Mutations in a nanobody modelled against a Sphingomonadales aspartate-tRNA ligase

The target was a protein annotated as an aspartate-tRNA ligase from Sphingomonadales, possibly a single domain of it.

Target sequence: MGCVLSILPASVTAQGKPVPYWASIRTEKAFMRVGPGPDFPIEWVYKRENLPITVVRRHEGFRLVRDPDGAQGWISASLLSETRTAIVIGDGVAEMREKPSADAKLLWRVEPGRTGRLGACKAGWCRFNTEGHQGWIPDKKIYGDGEPAK

Starting nanobody: QVQLVESGGGPVEAGGSLRLSCAASGRTSSNMVFAWFRQAPGKEREFLSVLLWSTGDSSIADSVKGRFTMSRDPAKITVYLQMNGLKPEDTAVYYCAADNKPTDGRVNALSYYDDWGQGTQVTVSS

The site comprised target strand residues F31, R33 and E43 to Y46, with loop residues E28, K29, P38 to I42, K47 and R48. All structures and binding outcomes were computational predictions, untested by experiment. Each mutant was built on and compared with the reference, the best design up to that point. Mutations refer to the nanobody, numbered sequentially rather than by an antibody scheme.

The first mutant, T to D at position 55 (CDR2) with D to Y at position 104 (CDR3), was predicted to be very harmful. T55 had no stable contact, whereas D104 had packed against target W44 and Y46, hydrogen-bonded to the K47 backbone and formed a salt bridge with R48. No reliable complex emerged, possibly because tyrosine lacks that charge.

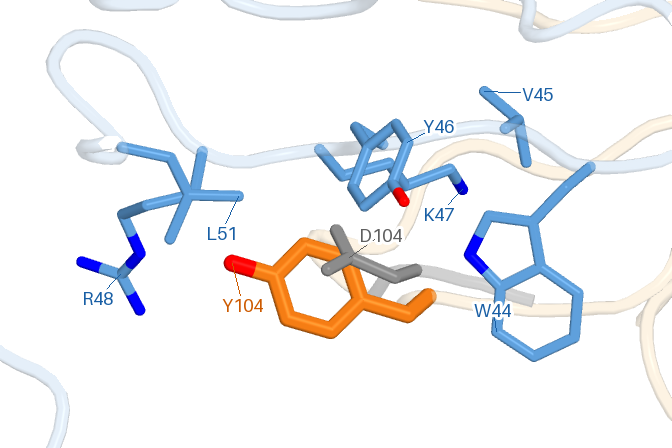
D to Y at position 104 near target W44 to R48, with the old side chain gray, the new one orange and target residues blue. These views use one predicted model apiece and draw its polar contacts as dashes; the discussion ignores those that don't recur across predictions.

S to R at position 59 (CDR2) was also predicted to be strongly harmful. The serine had rested against target P41 and I42, hydrogen-bonding to the I42 backbone. The mutant's placement was uncertain, suggesting that a long, positive side chain fitted poorly there.

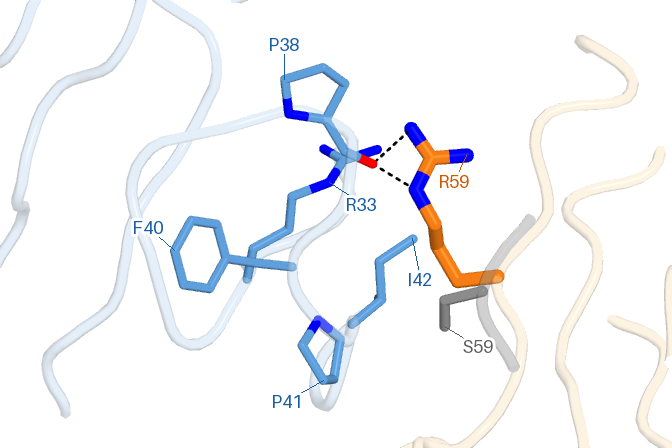
S to R at position 59 near target R33, P41 and I42.

Together, S to N at position 30 (CDR1), D to E at position 57 (CDR2) and T to A at position 103 (CDR3) were predicted to be harmless. D57 had only grazed target F31 and R33, while the longer E57 packed against F31 and paired with R33. Position 30 still lacked a stable contact, and 103 still brushed target K47. The new salt bridge brought no net gain, and the reference stood.

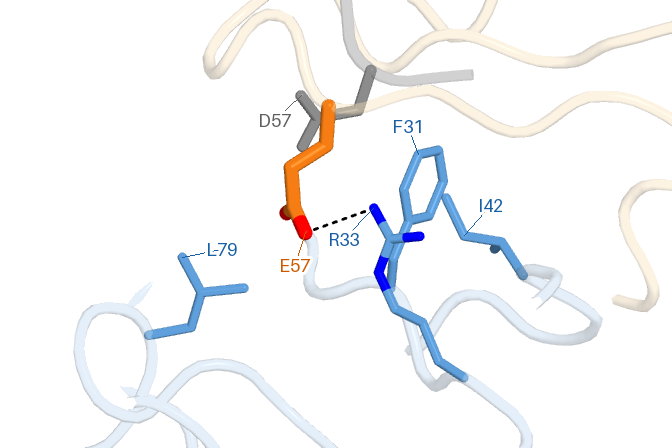
D to E at position 57 near target F31 and R33.

Pairing S to Q at position 54 (CDR2) with D to E at position 104 was predicted to be very harmful. No dependable binding mode was found. S54 had made no lasting contact and glutamate preserved the charge facing target R48, so the contacts left this unexplained.

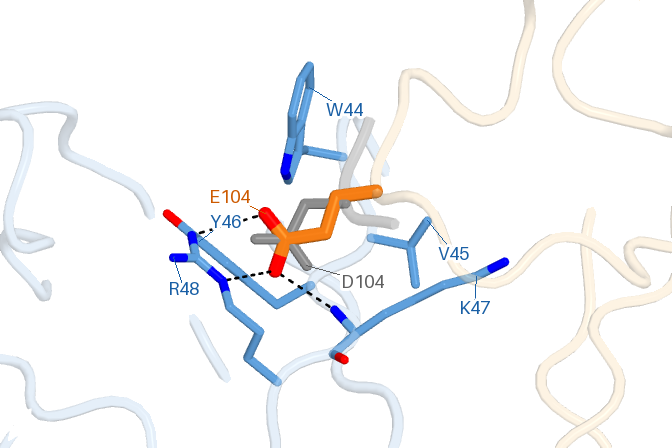
D to E at position 104 near target W44 to R48.

N to H at position 31 (CDR1), with G to V at position 105 and R to L at position 106 (both CDR3), was predicted to be severely harmful. N31 had touched target K29, G105 had hydrogen-bonded backbone to backbone with V45, and R106 had lain against W44. The mutant could not be placed reliably. Valine may have disturbed the backbone pairing, although no mutation was isolated.

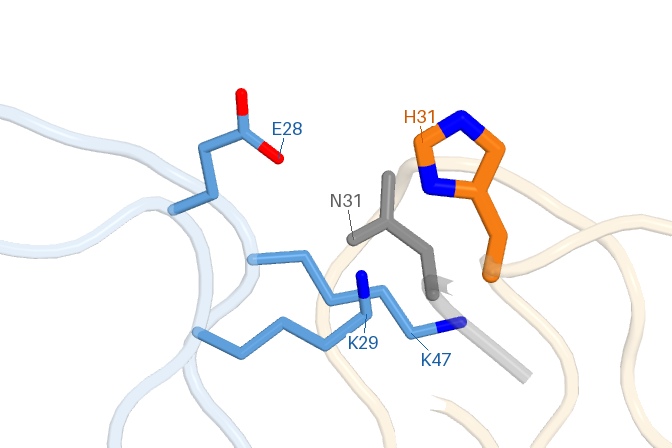
N to H at position 31 near target E28, K29 and K47.

M to Q at position 32 (CDR1) was predicted to be helpful and entered the reference. Methionine had no stable contact, and glutamine only skimmed target K29. A polar amide may suit a lysine neighbor, but so light a contact explained little.

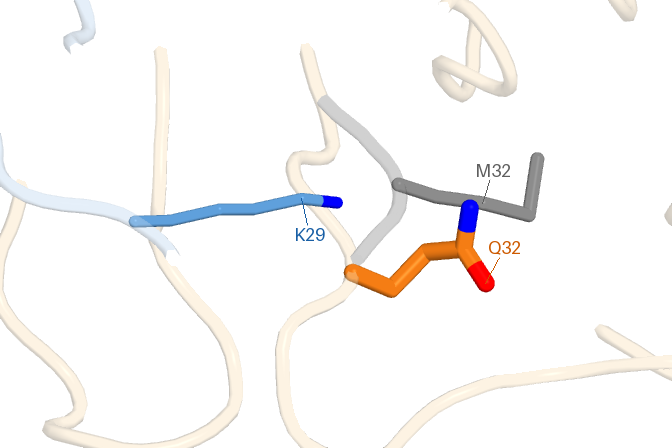
M to Q at position 32 near target K29.

The combination of D to E at position 104 and N to Y at position 108 (CDR3) was predicted to be helpful, and both were kept. E104 retained the aspartate's contacts while adding packing against target K47 and R48 and a hydrogen bond to the R48 backbone, plausibly through its longer reach. Y108 lay against target E43, where asparagine had no steady partner. Nanobody T103 gained a backbone hydrogen bond to K47, while V107 lost contact with target V45. Credit could not be divided, but glutamate's acceptance here implicated Q54, or that particular pairing, in the earlier loss.

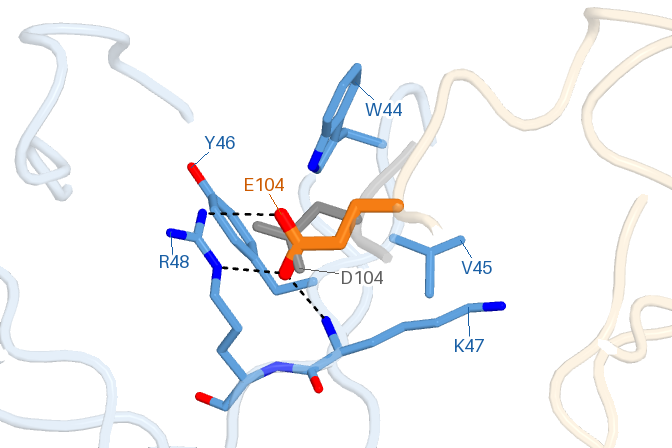
D to E at position 104 beside target W44, Y46, K47 and R48.

Y to E at position 112 (CDR3) was predicted to be harmless but was not adopted. Tyrosine's packing against target V45 and K47, and its hydrogen bond to K47, gave way to a salt bridge with that lysine. Added packing by nanobody V107 against target F31, W44 and V45 may have helped compensate.

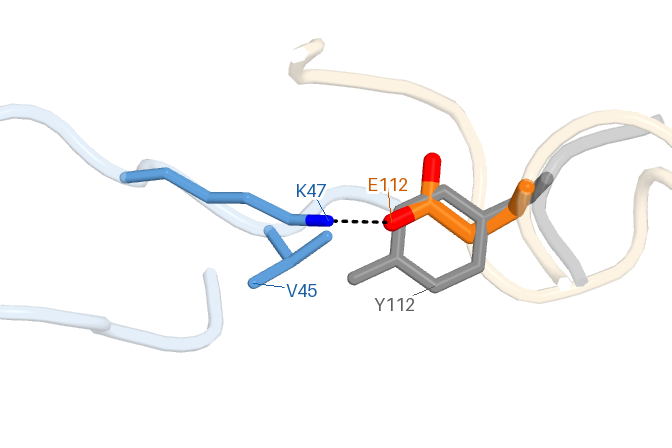
Y to E at position 112 near target V45 and K47.

A mutant carrying V to I at position 50 (CDR2) and E to Y at position 104 was predicted to be very harmful. V50 had contacted target I42, and E104 had paired with R48. As with the previous tyrosine at 104, no trustworthy complex resulted, consistent with a need for an acid there.

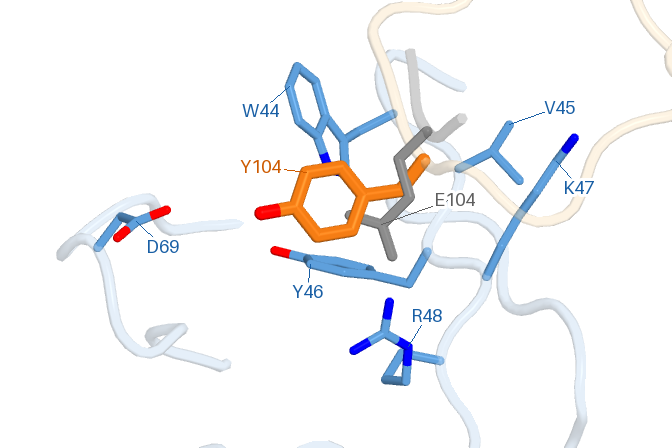
E to Y at position 104 near target W44 to R48.

D to L at position 99 (CDR3) with T to I at position 103 was predicted to be strongly harmful. D99 had formed salt bridges with target K29 and K47, and T103 a backbone hydrogen bond with K47. The binding mode became uncertain, probably because leucine could not balance the lysines, though isoleucine may have contributed.

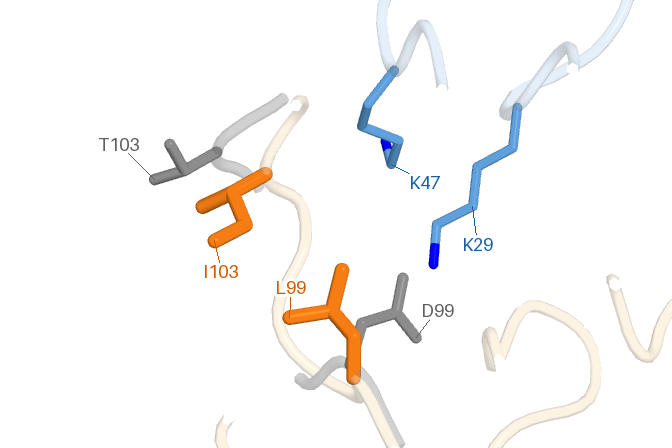
D to L at position 99 and T to I at position 103 near target K29 and K47.

Combining S to D at position 59 with V to H at position 107 (CDR3) was predicted to be very harmful. D59 kept the serine's contacts. H107 still packed against target I42 and E43, but exchanged valine's backbone pairing with E43 for a hydrogen bond to the I42 backbone. Nanobody V50 lost contact with I42, while N31 reached target E28 and R106 hydrogen-bonded to the E43 backbone. Disturbed pairing and nonpolar packing may have outweighed these additions.

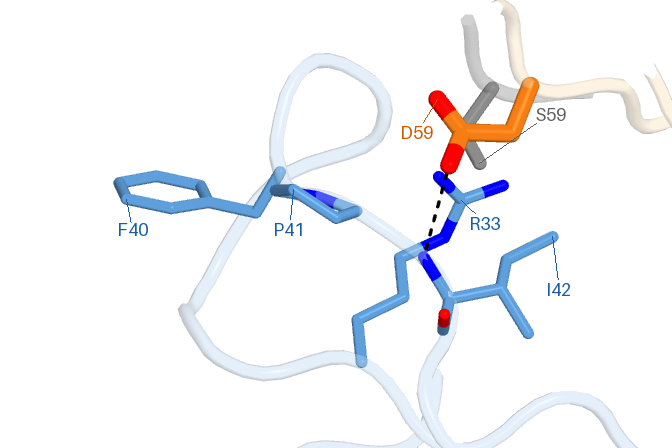
S to D at position 59 near target P41 and I42.

Y to W at position 108 was predicted to be harmless, and tyrosine was retained. The larger ring made only glancing contact with target E43, while nanobody V107 gained packing against target W44. Close contact from 108 therefore seemed dispensable.

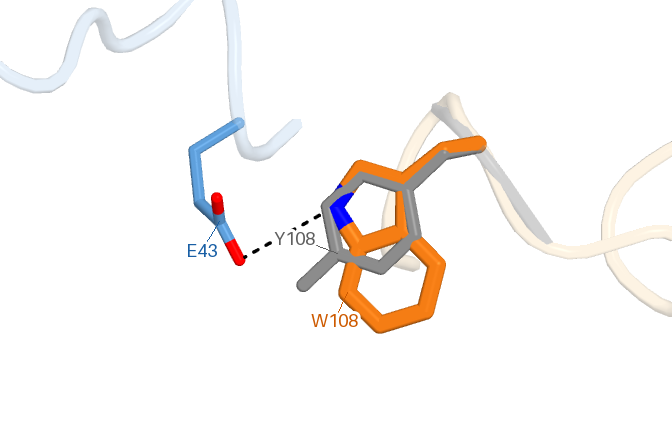
Y to W at position 108 near target E43.

E to V at position 104 was predicted to be severely harmful, leaving no credible complex. Short, nonpolar valine could not reproduce glutamate's salt bridge with target R48 or its side-chain hydrogen bonding. This single mutation gave the clearest support for an acid here.

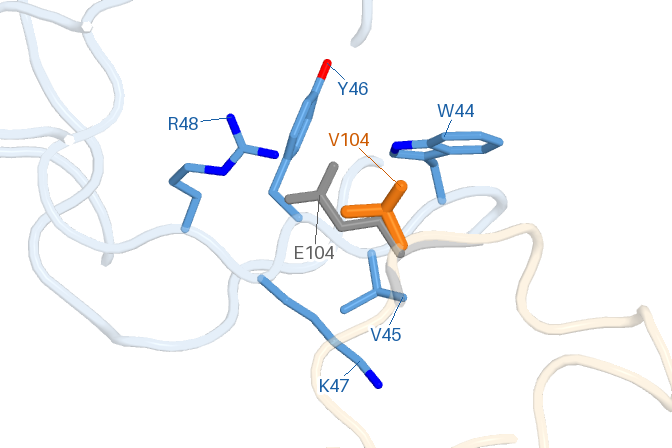
E to V at position 104 near target W44 to R48.

L to M at position 52 (CDR2), G to S at position 105 and R to L at position 106 were jointly predicted to be very harmful. The original residues had contacted target F31, V45 and W44, respectively, and the mutant's position was unresolved. Both mutants altering 105 and 106 had thus fared badly, without showing which position mattered.

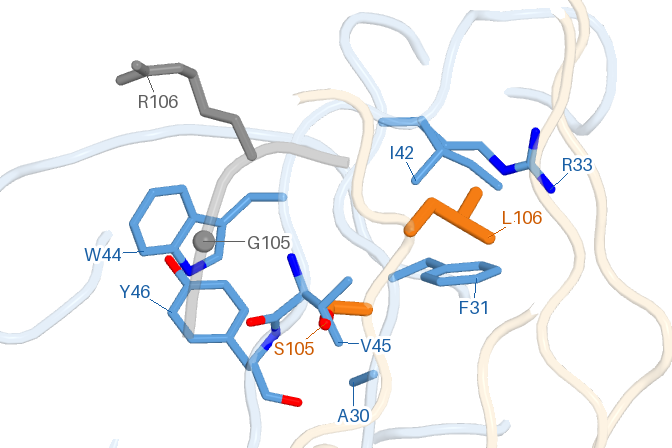
G to S at position 105 and R to L at position 106, overlaid on the earlier design's pose, near target W44, V45 and Y46.

V to I at position 33 (CDR1), L to M at position 52 and W to L at position 53 (CDR2) were together predicted to be helpful, and all entered the reference. Positions 33 and 52 kept their packing against target F31 and now reached K29, with I33 also touching V45. Position 53 had no stable contact before or after. Nanobody V107 gained packing against F31 and V45, while T103 lost its hydrogen bond to target K47. Fuller nonpolar coverage was a plausible cause, and M52 alone now seemed unlikely to explain the preceding loss.

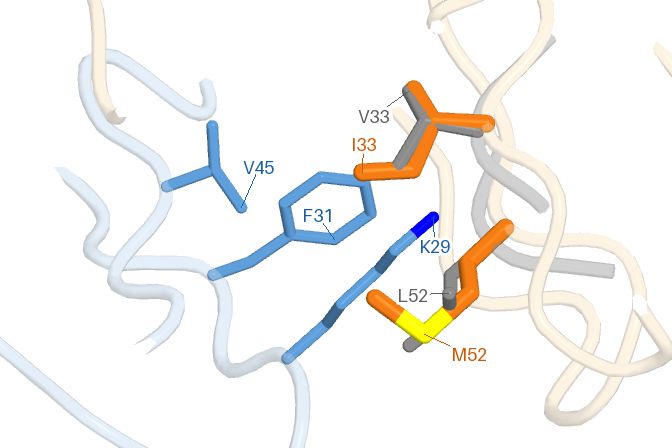
V to I at position 33 and L to M at position 52 near target K29, F31 and V45.

V to L at position 50 with D to Y at position 99 was predicted to be strongly harmful, yielding no reliable placement. V50 had packed against target F31 and I42, and D99 had bridged K29 and K47. Crowding or lost charge could each have been responsible.

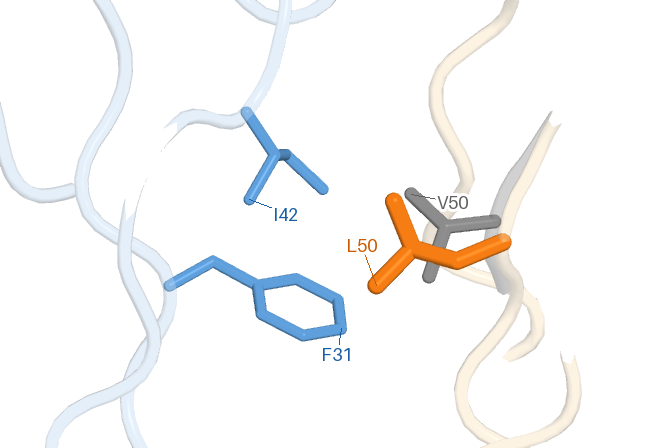
V to L at position 50 near target F31 and I42.

M to E at position 52 was predicted to be harmless and was not carried forward. Glutamate still packed against target F31 but lost contact with K29, suggesting that this position did not require a nonpolar tip.

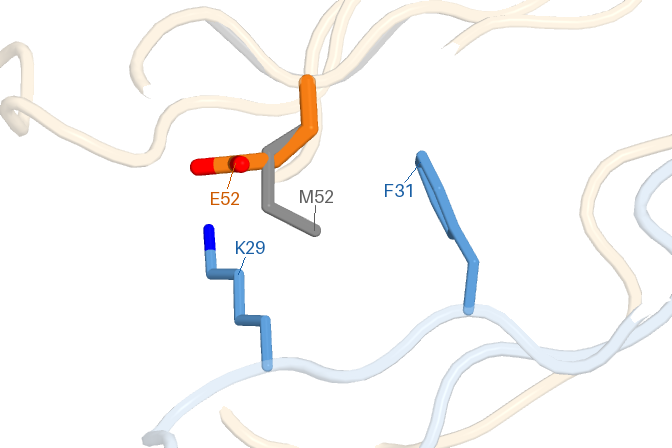
M to E at position 52 near target K29 and F31.

The best design overall carried Q32, I33, M52, L53, E104 and Y108. It was predicted to be a large improvement on the start, with a confidently modelled interface.

Final nanobody: QVQLVESGGGPVEAGGSLRLSCAASGRTSSNQIFAWFRQAPGKEREFLSVLMLSTGDSSIADSVKGRFTMSRDPAKITVYLQMNGLKPEDTAVYYCAADNKPTEGRVYALSYYDDWGQGTQVTVSS

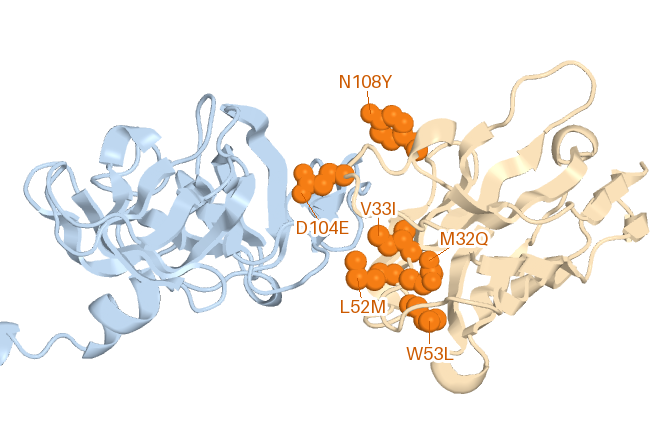
The final complex, with the target pale blue, the nanobody pale orange and side chains differing from the start as orange spheres.

The predictions favored an acid at nanobody position 104 facing target R48, and probably one at 99 facing K29 and K47. They also favored retaining G105 and V107, whose backbones paired with target V45 and E43, and R106, which lay against W44 and finally formed a salt bridge with E43. Nonpolar I33, V50 and V107 covered the target's F31, I42 and V45 patch, with the small S59 beside P41 and I42. Positions 52, 108 and 112 tolerated alternatives. The predictions argued most directly against valine at 104 and arginine at 59. Tyrosine at 104, enlarging 50 and replacing D99, G105, R106 or V107 also appeared risky, although these were tested only alongside other mutations.